# Editing a nanobody against a HIT domain-containing protein

The target is a HIT domain-containing protein from Pseudomonadota.

Target sequence: MEQFELDKRLDADTFSVAKLGLCELRLMNDKRWPWLILVPRRAKLAEIHDMTPLDQTMLTFEAAIVSQALKKATNCLKINTGALGNIVRQLHIHVIARNEGDAGWPGPVWGHGTRETYDDADAHDLIEKIRAAL

Starting nanobody, numbered sequentially rather than by an antibody scheme: QVQLQESGGGLVQPGGSLRLSCAASGSTIGGNPAGWYRQAPGKQREPVAISLSVTKTLYAEPVKGRFTISRDNAQNKVYLQMNSLKPEDTAVYYCWLLRVEEIRMSWGQGTQVTVSS

In silico complex, binder last:
């Protein structure tokens, strides 16, 4: 039985937020959008259908919990939820707070512009707001 | 404030049985999904069983046929009957409750289950 390891690119590009029942919750280091990812802690997952029905159910619950927490923490207009794994093949689900006029509005965040990293204090403050709402 | 309290853990020989209990206060079990997770030393926390409703349950593959999740809405409790226990079932077992009105999850403090000869 192989151990779960977070993809090196995900680890390098994100801050830890919380360990949920199934997923590791991470904040993308890009301050243009409050942008969370859920990574199910199972080895060798590439696709949702690789998961057992039990894990798929928990992923859905955790995505909903995280979505609500992020909306509360940011007072955003809309949450975008999706998956894109062409480069990072490890299964991960994006949950992103969006507002009119934010970078790339109304398009998706993927591939838009150039990353703007957080100051550590600003990332910490957002993480604490998210944790409080979980 | 919602509180979940597990009980029924302990030391048992391989092949034995235990019944875990989870008592809820501050919220009702009825109408809410509830379940069990476990965490073995050095391992990630993993789901064990989910009760979605009185009649709909899901189980992790390693426990199918050996464990049964059930509810008692009158006593506001969730149970996990664990039969044919194996050393690999050794873990701290946590119950959880998804409070659908608030879209928030509550967790218990956990109860230790140790299966060794």

Every structure and every effect on binding described here is a computational prediction, not a measurement.

## L to P at position 58

The first mutant changes L to P at position 58, in the binder's CDR2, where leucine rests against target L54 and T57. The edit is predicted to be harmless, though no improvement. Proline keeps the contact with L54 and loses T57, which suggests that this leucine's full reach is not essential. The starting design remains the parent sequence.

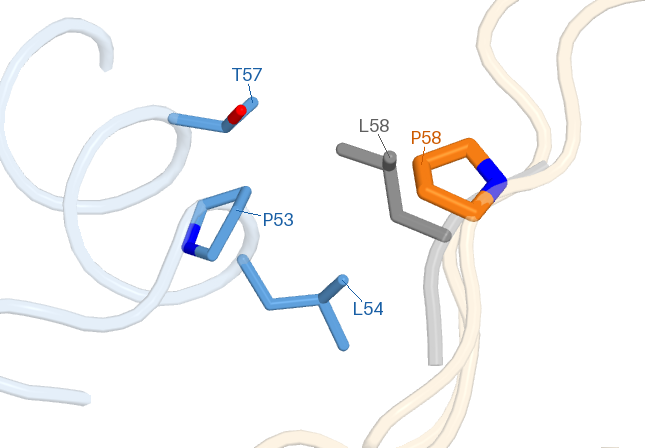
L to P at position 58 near target P53, L54 and T57, with the old side chain gray, the new one orange and the target's residues blue. Dashes in these pictures mark polar contacts in a single prediction; the text goes by what most predictions agree on, which may be fewer bonds.

## L to F at position 98

In the binder's CDR3, L98 lies against target F61 and I65, neighbors on one face of a helix. Changing L to F at position 98 is expected to enhance affinity greatly. Phenylalanine touches the same residues, and its broad ring probably covers this hydrophobic patch more fully. Elsewhere, binder R104 gains a hydrogen bond to the backbone of target A133, while binder L52 eases off F61. This mutant becomes the parent sequence.

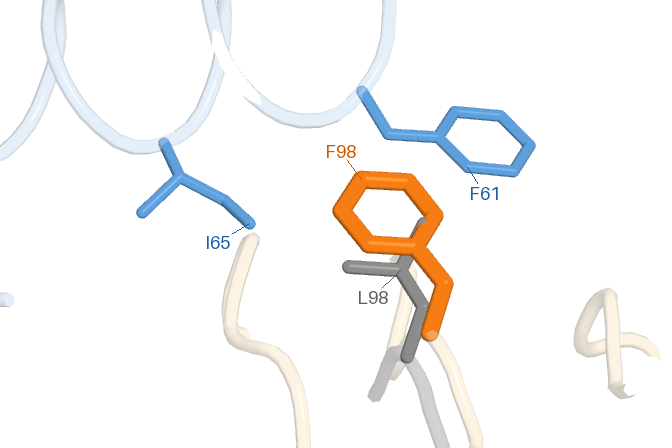
L to F at position 98, beside target F61 and I65.

## R to L at position 104

Binder R104, in CDR3, hydrogen bonds to the backbone of target A133 and L134 and leans on L134, but also sits near the like charge of target K72. With R to L at position 104, predicted affinity is about the same. Leucine only grazes target I65, A133 and L134, so relief from repulsion may offset the lost interactions. The parent sequence stays.

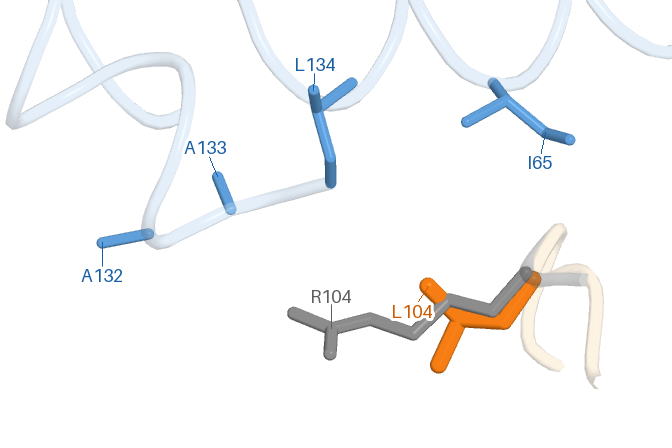
R to L at position 104, with target I65, A132, A133 and L134.

## L to A at position 52

This mutant changes L to A at position 52, a CDR2 site that now just brushes target T57 and F61. It is expected to be a weaker binder, and is set aside. Alanine makes no consistent contact with the target. Even a lightly touching leucine may help shield the edge of the hydrophobic patch or support nearby binder residues.

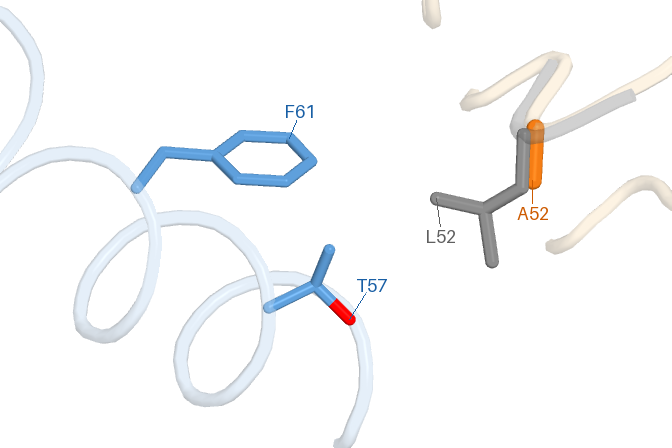
L to A at position 52, near target T57 and F61.

## F to P at position 98

Next comes F to P at position 98, replacing the binder's ring against target F61 and I65. The edit is predicted to be very harmful, and no reliable bound arrangement emerges. Proline lacks the ring's surface and has no backbone NH, so it could disturb both the packing and the base of CDR3. F98 stays.

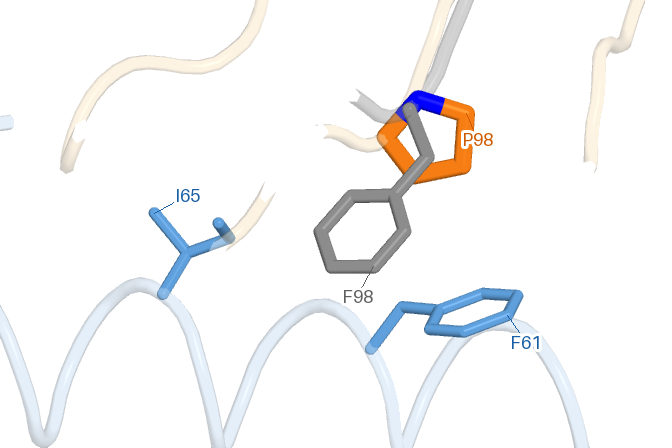
F to P at position 98, with target F61 and I65.

## I to E at position 50, L to F at 52, F to A at 98 and R to K at 104

In CDR2, binder I50 contacts target L54 and T57, and L52 skims T57 and F61. In CDR3, F98 covers target F61 and I65, and R104 bonds to the backbone of A133 and L134. Replacing all four is expected to reduce affinity sharply, so none of the edits is kept.

E50 and F52 both settle against T57, A98 reaches only F61, and K104 keeps the A133 bond and the L134 packing. Binder W107 picks up target M58. Losing the ring at 98 is a plausible cause, but this mutant cannot separate the edits.

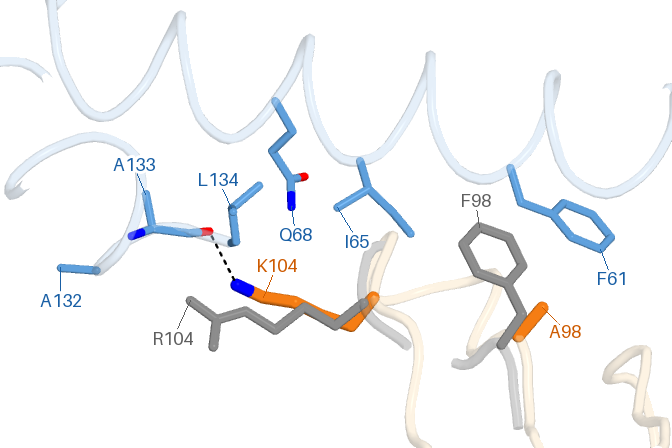
R to K at position 104 and F to A at position 98, with target F61, I65, Q68, A133 and L134.

## L to Y at position 58, Y to L at 59, I to Y at 103 and M to I at 105

Binder L58 currently meets target P53 and L54, and Y59 lightly touches L54. In CDR3, I103 sits against target A64, I65 and Q68, and M105 against M58, F61 and I65. The combined mutant is expected to be a far weaker binder and is dropped. Its placement is too uncertain to read contacts from. A bulky tyrosine at 103 or a branched isoleucine at 105 might fit poorly against the helix, though neither is isolated here.

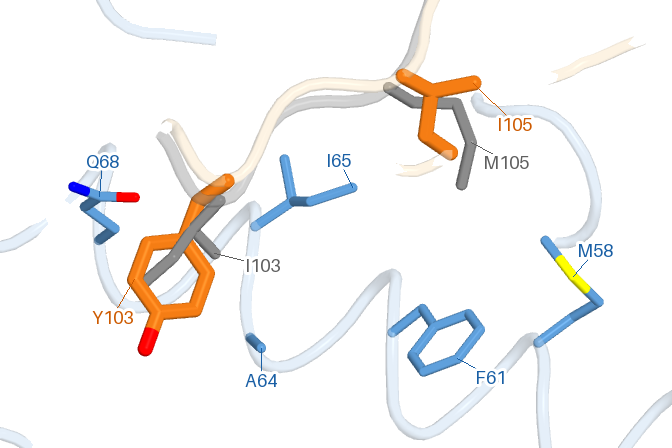
I to Y at position 103 and M to I at position 105, with target M58, F61, A64, I65 and Q68.

## P to F at position 33

The binder's CDR1 touches target F61 through P33. Changing P to F at position 33 is predicted to be harmful, and proline stays. Phenylalanine still meets F61, so the contacts do not explain the loss. Proline's compact shape or its restraint on the loop may matter.

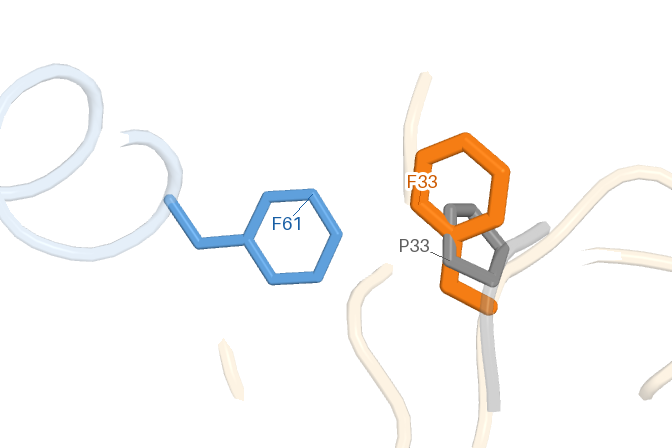
P to F at position 33, beside target F61.

## L to F at position 58, Y to L at 59, F to L at 98 and I to Q at 103

In the parent sequence, L58 and Y59 lie by target L54, with L58 also on P53. Binder F98 contacts target F61 and I65, and I103 spans A64, I65 and Q68. Together, these edits are expected to reduce affinity, and they are not carried forward.

F58 holds only L54, L59 still grazes it, and L98 keeps the ring's partners. Q103 retains just Q68. Binder R104 trades its backbone hydrogen bonds for packing against target A133, and binder K43 reaches target M1. Returning to leucine at 98 probably costs something, as may a polar side chain at 103.

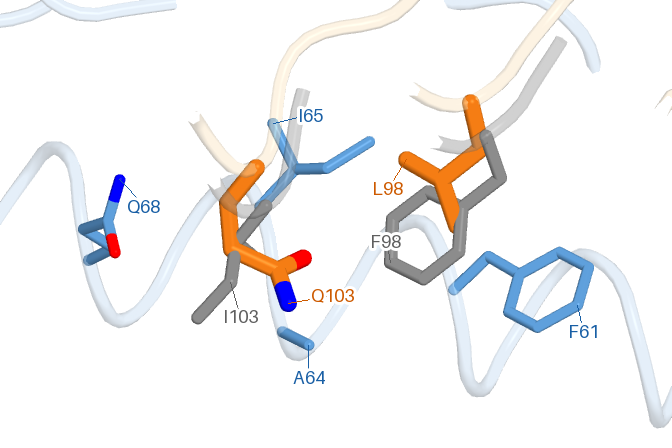
I to Q at position 103 and F to L at position 98, with target F61, A64, I65 and Q68.

## E to D at position 102

Binder E102, in CDR3, hydrogen bonds to target Q68 through its backbone. Shortening the side chain, E to D at position 102, is predicted to be harmful. The bond survives, leaving no explanation in the contacts, although aspartate might favor a different loop shape. The parent sequence keeps glutamate.

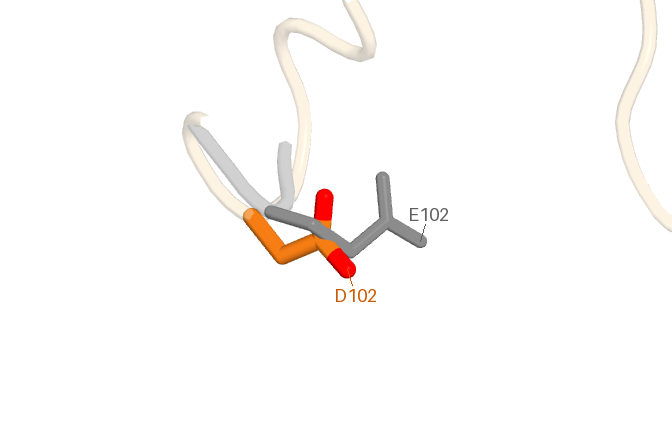
E to D at position 102, with no target residue close enough to be drawn.

## R to K at position 104

This time R to K at position 104 is made alone, replacing the arginine that bonds to target A133 and L134 and lies near K72. The mutant is expected to be a stronger binder, and it becomes the parent sequence.

Lysine gives up the hydrogen bonds but stays against L134, and its charge is no longer close to K72. It may succeed by easing repulsion while preserving packing that leucine largely lost.

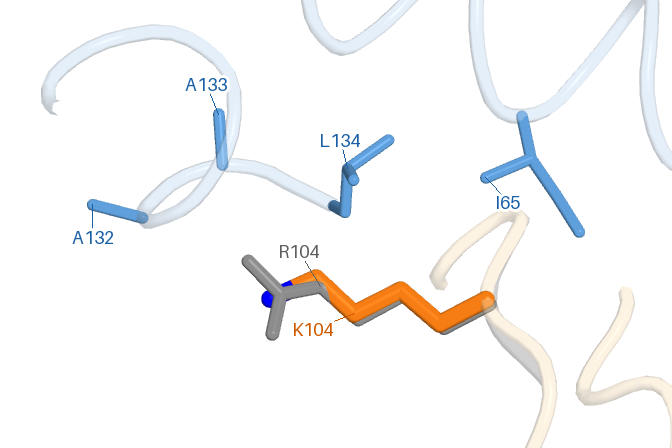
R to K at position 104, with target I65, A132, A133 and L134.

## L to Y at position 58

Binder L58 now rests on target L54. On its own, L to Y at position 58 is expected to reduce affinity, so leucine stays. Tyrosine hardly reaches L54 despite its size. Since proline kept that contact and was tolerated, a compact nonpolar side chain seems to suit this spot better than a long aromatic one.

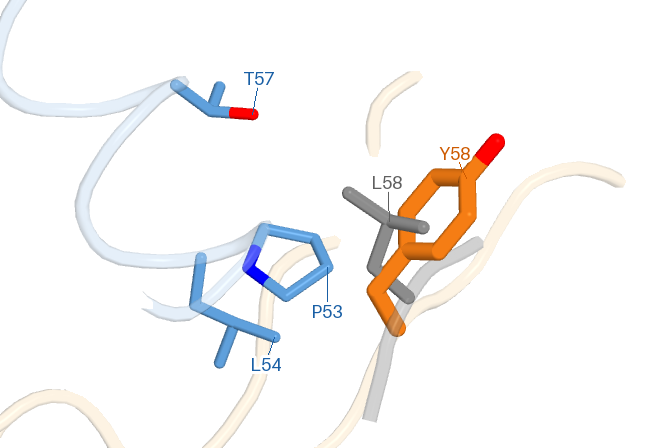
L to Y at position 58, near target P53, L54 and T57.

## E to Y at position 102

The edit E to Y at position 102 returns to the binder residue whose backbone bonds to target Q68. It is predicted to be harmless, with no clear gain, and is not adopted. The bond persists and the ring adds no contacts. Negative charge is apparently unnecessary here, though the aspartate result shows that the side chain can still matter.

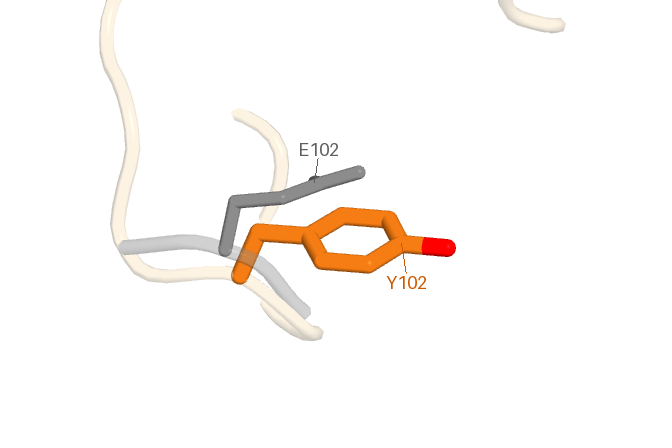
E to Y at position 102, where no target residue is near enough to be shown.

## F to W at position 98

Changing F to W at position 98 enlarges the binder's ring against target F61 and I65. This is expected to reduce affinity greatly, and is rejected. Tryptophan keeps both partners and adds target A64, but its neighbors lose out: binder I103 leaves I65, K104 leaves L134 and M105 leaves M58. The larger ring probably props the rest of CDR3 away from the target.

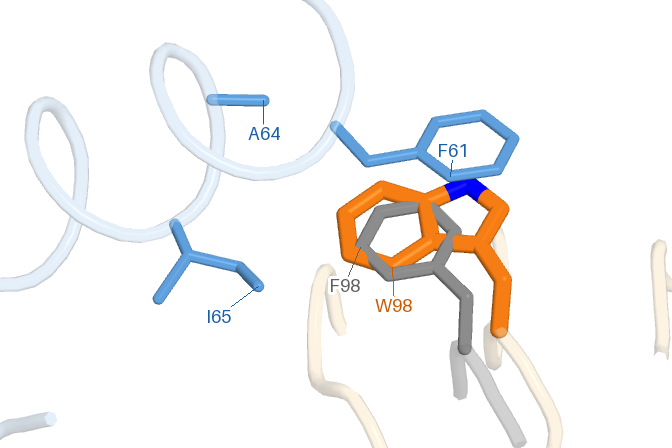
F to W at position 98, with target F61, A64 and I65.

## F to A at position 98

The single edit F to A at position 98 trims the binder side chain on target F61 and I65 to a methyl group. The mutant is expected to be a much weaker binder, and its position on the target becomes uncertain. Removing the ring likely leaves a gap in the interface, which could also account for the earlier combination containing A98. Phenylalanine is retained.

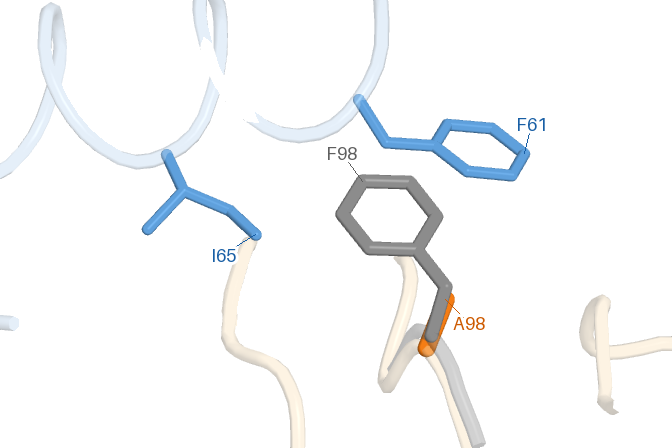
F to A at position 98, with target F61 and I65.

## I to W at position 103

Binder I103 nestles against target A64, I65 and Q68. Swapping I to W at position 103 is predicted to be very harmful, and the model finds no convincing way to seat the binder. Tryptophan is probably too bulky to lie this close to the helix. The parent sequence is unchanged.

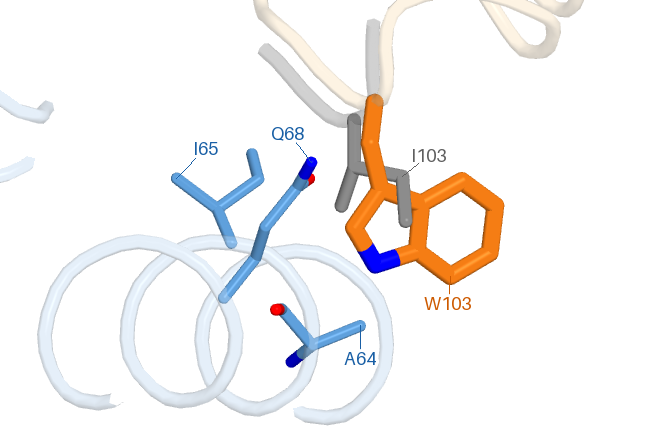
I to W at position 103, with target A64, I65 and Q68.

## G to S at position 30, I to S at 50, Y to M at 59 and I to V at 103

Binder G30, in CDR1, has no stable target contact. I50 meets target L54 and T57, Y59 brushes L54, and I103 touches A64, I65 and Q68. This set of edits is expected to enhance affinity, and all four enter the parent sequence.

S30 still makes no lasting contact, S50 and M59 only skim L54, and V103 keeps all of isoleucine's partners. The contacts offer no clear reason for the gain, and no single edit can take credit. Valine does appear large enough for its site.

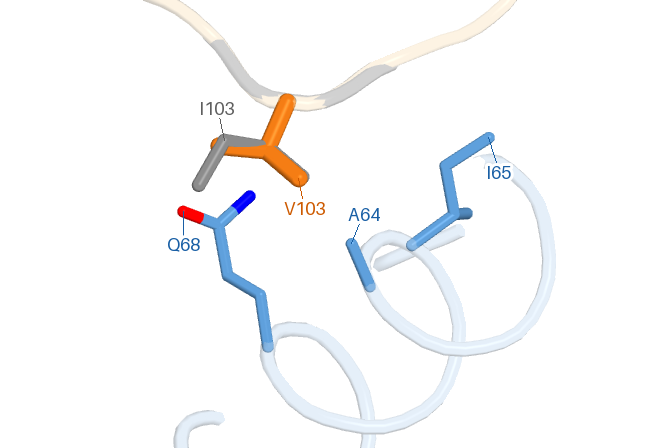
I to V at position 103, with target A64, I65 and Q68.

## S to N at position 50, F to M at 98, V to Y at 103 and K to R at 104

Binder S50 grazes target L54, F98 covers F61 and I65, V103 meets A64, I65 and Q68, and K104 leans on L134. Changing these together is predicted to be harmful, so the parent sequence stands.

N50 sits more firmly on L54 and M98 keeps the ring's partners, but Y103 holds only Q68. R104 bonds to the L134 backbone and again approaches target K72. Binder Y37 and P47 gain contacts with target D55, while E102 loses its bond to Q68. A poorer CDR3 fit and renewed repulsion may both contribute.

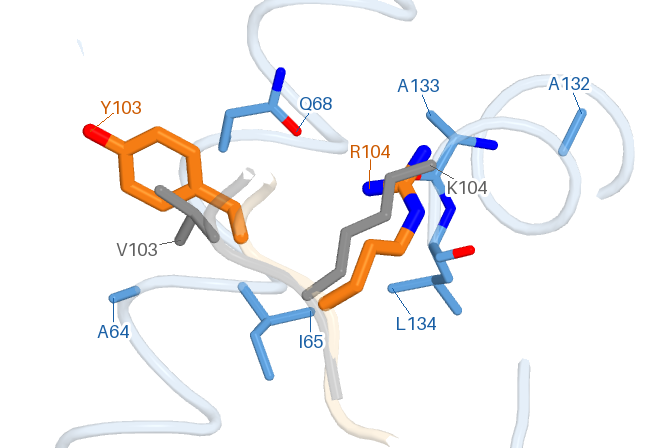
K to R at position 104 and V to Y at position 103, with target A64, I65, Q68, A133 and L134.

## What the target asks of a binder

The best design overall is: QVQLQESGGGLVQPGGSLRLSCAASGSTISGNPAGWYRQAPGKQREPVASSLSVTKTLMAEPVKGRFTISRDNAQNKVYLQMNSLKPEDTAVYYCWLFRVEEVKMSWGQGTQVTVSS

It carries G to S at position 30, I to S at 50, Y to M at 59, L to F at 98, I to V at 103 and R to K at 104. It is expected to be a far stronger binder than the starting design, and its interface is modelled with confidence.

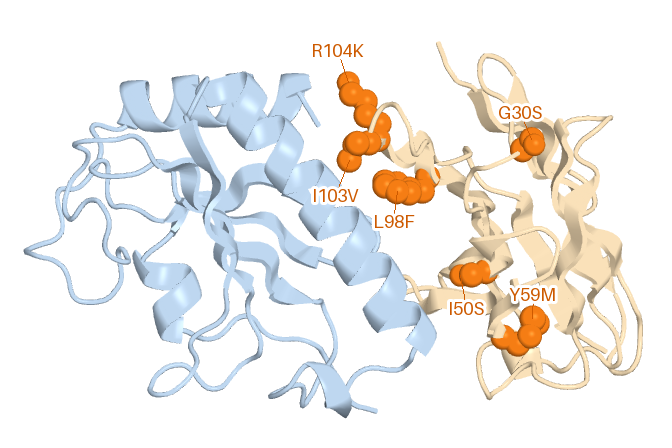
The whole final complex, with the target pale blue, the binder pale orange and side chains that differ from the start as orange spheres.

The predictions favor a closely fitted hydrophobic surface over the target helix bearing M58, F61, A64 and I65. Binder position 98 matters most clearly: phenylalanine beats leucine, while tryptophan, alanine and proline all fare badly. Position 103 suits a modest branched side chain, valine or isoleucine, and not tryptophan. Binder Y37, W96 and M105 complete this surface, though none is tested alone.

Around that core, the predictions favor lysine at binder position 104 against target L134, with its charge clear of K72. Binder position 102 bonds to target Q68 through its backbone and accepts glutamate or tyrosine better than aspartate. Proline at 33, leucine at 52 and a compact nonpolar residue at 58 are worth keeping. The unedited framework adds hydrogen bonds from binder Q44 and R45 to target R41 and R42.

Above all, the predictions argue against hollowing out the core or overfilling it: enlarging a side chain helps at position 98 only as far as phenylalanine, and aromatic replacements at 33, 58 and 103 are all expected to reduce affinity.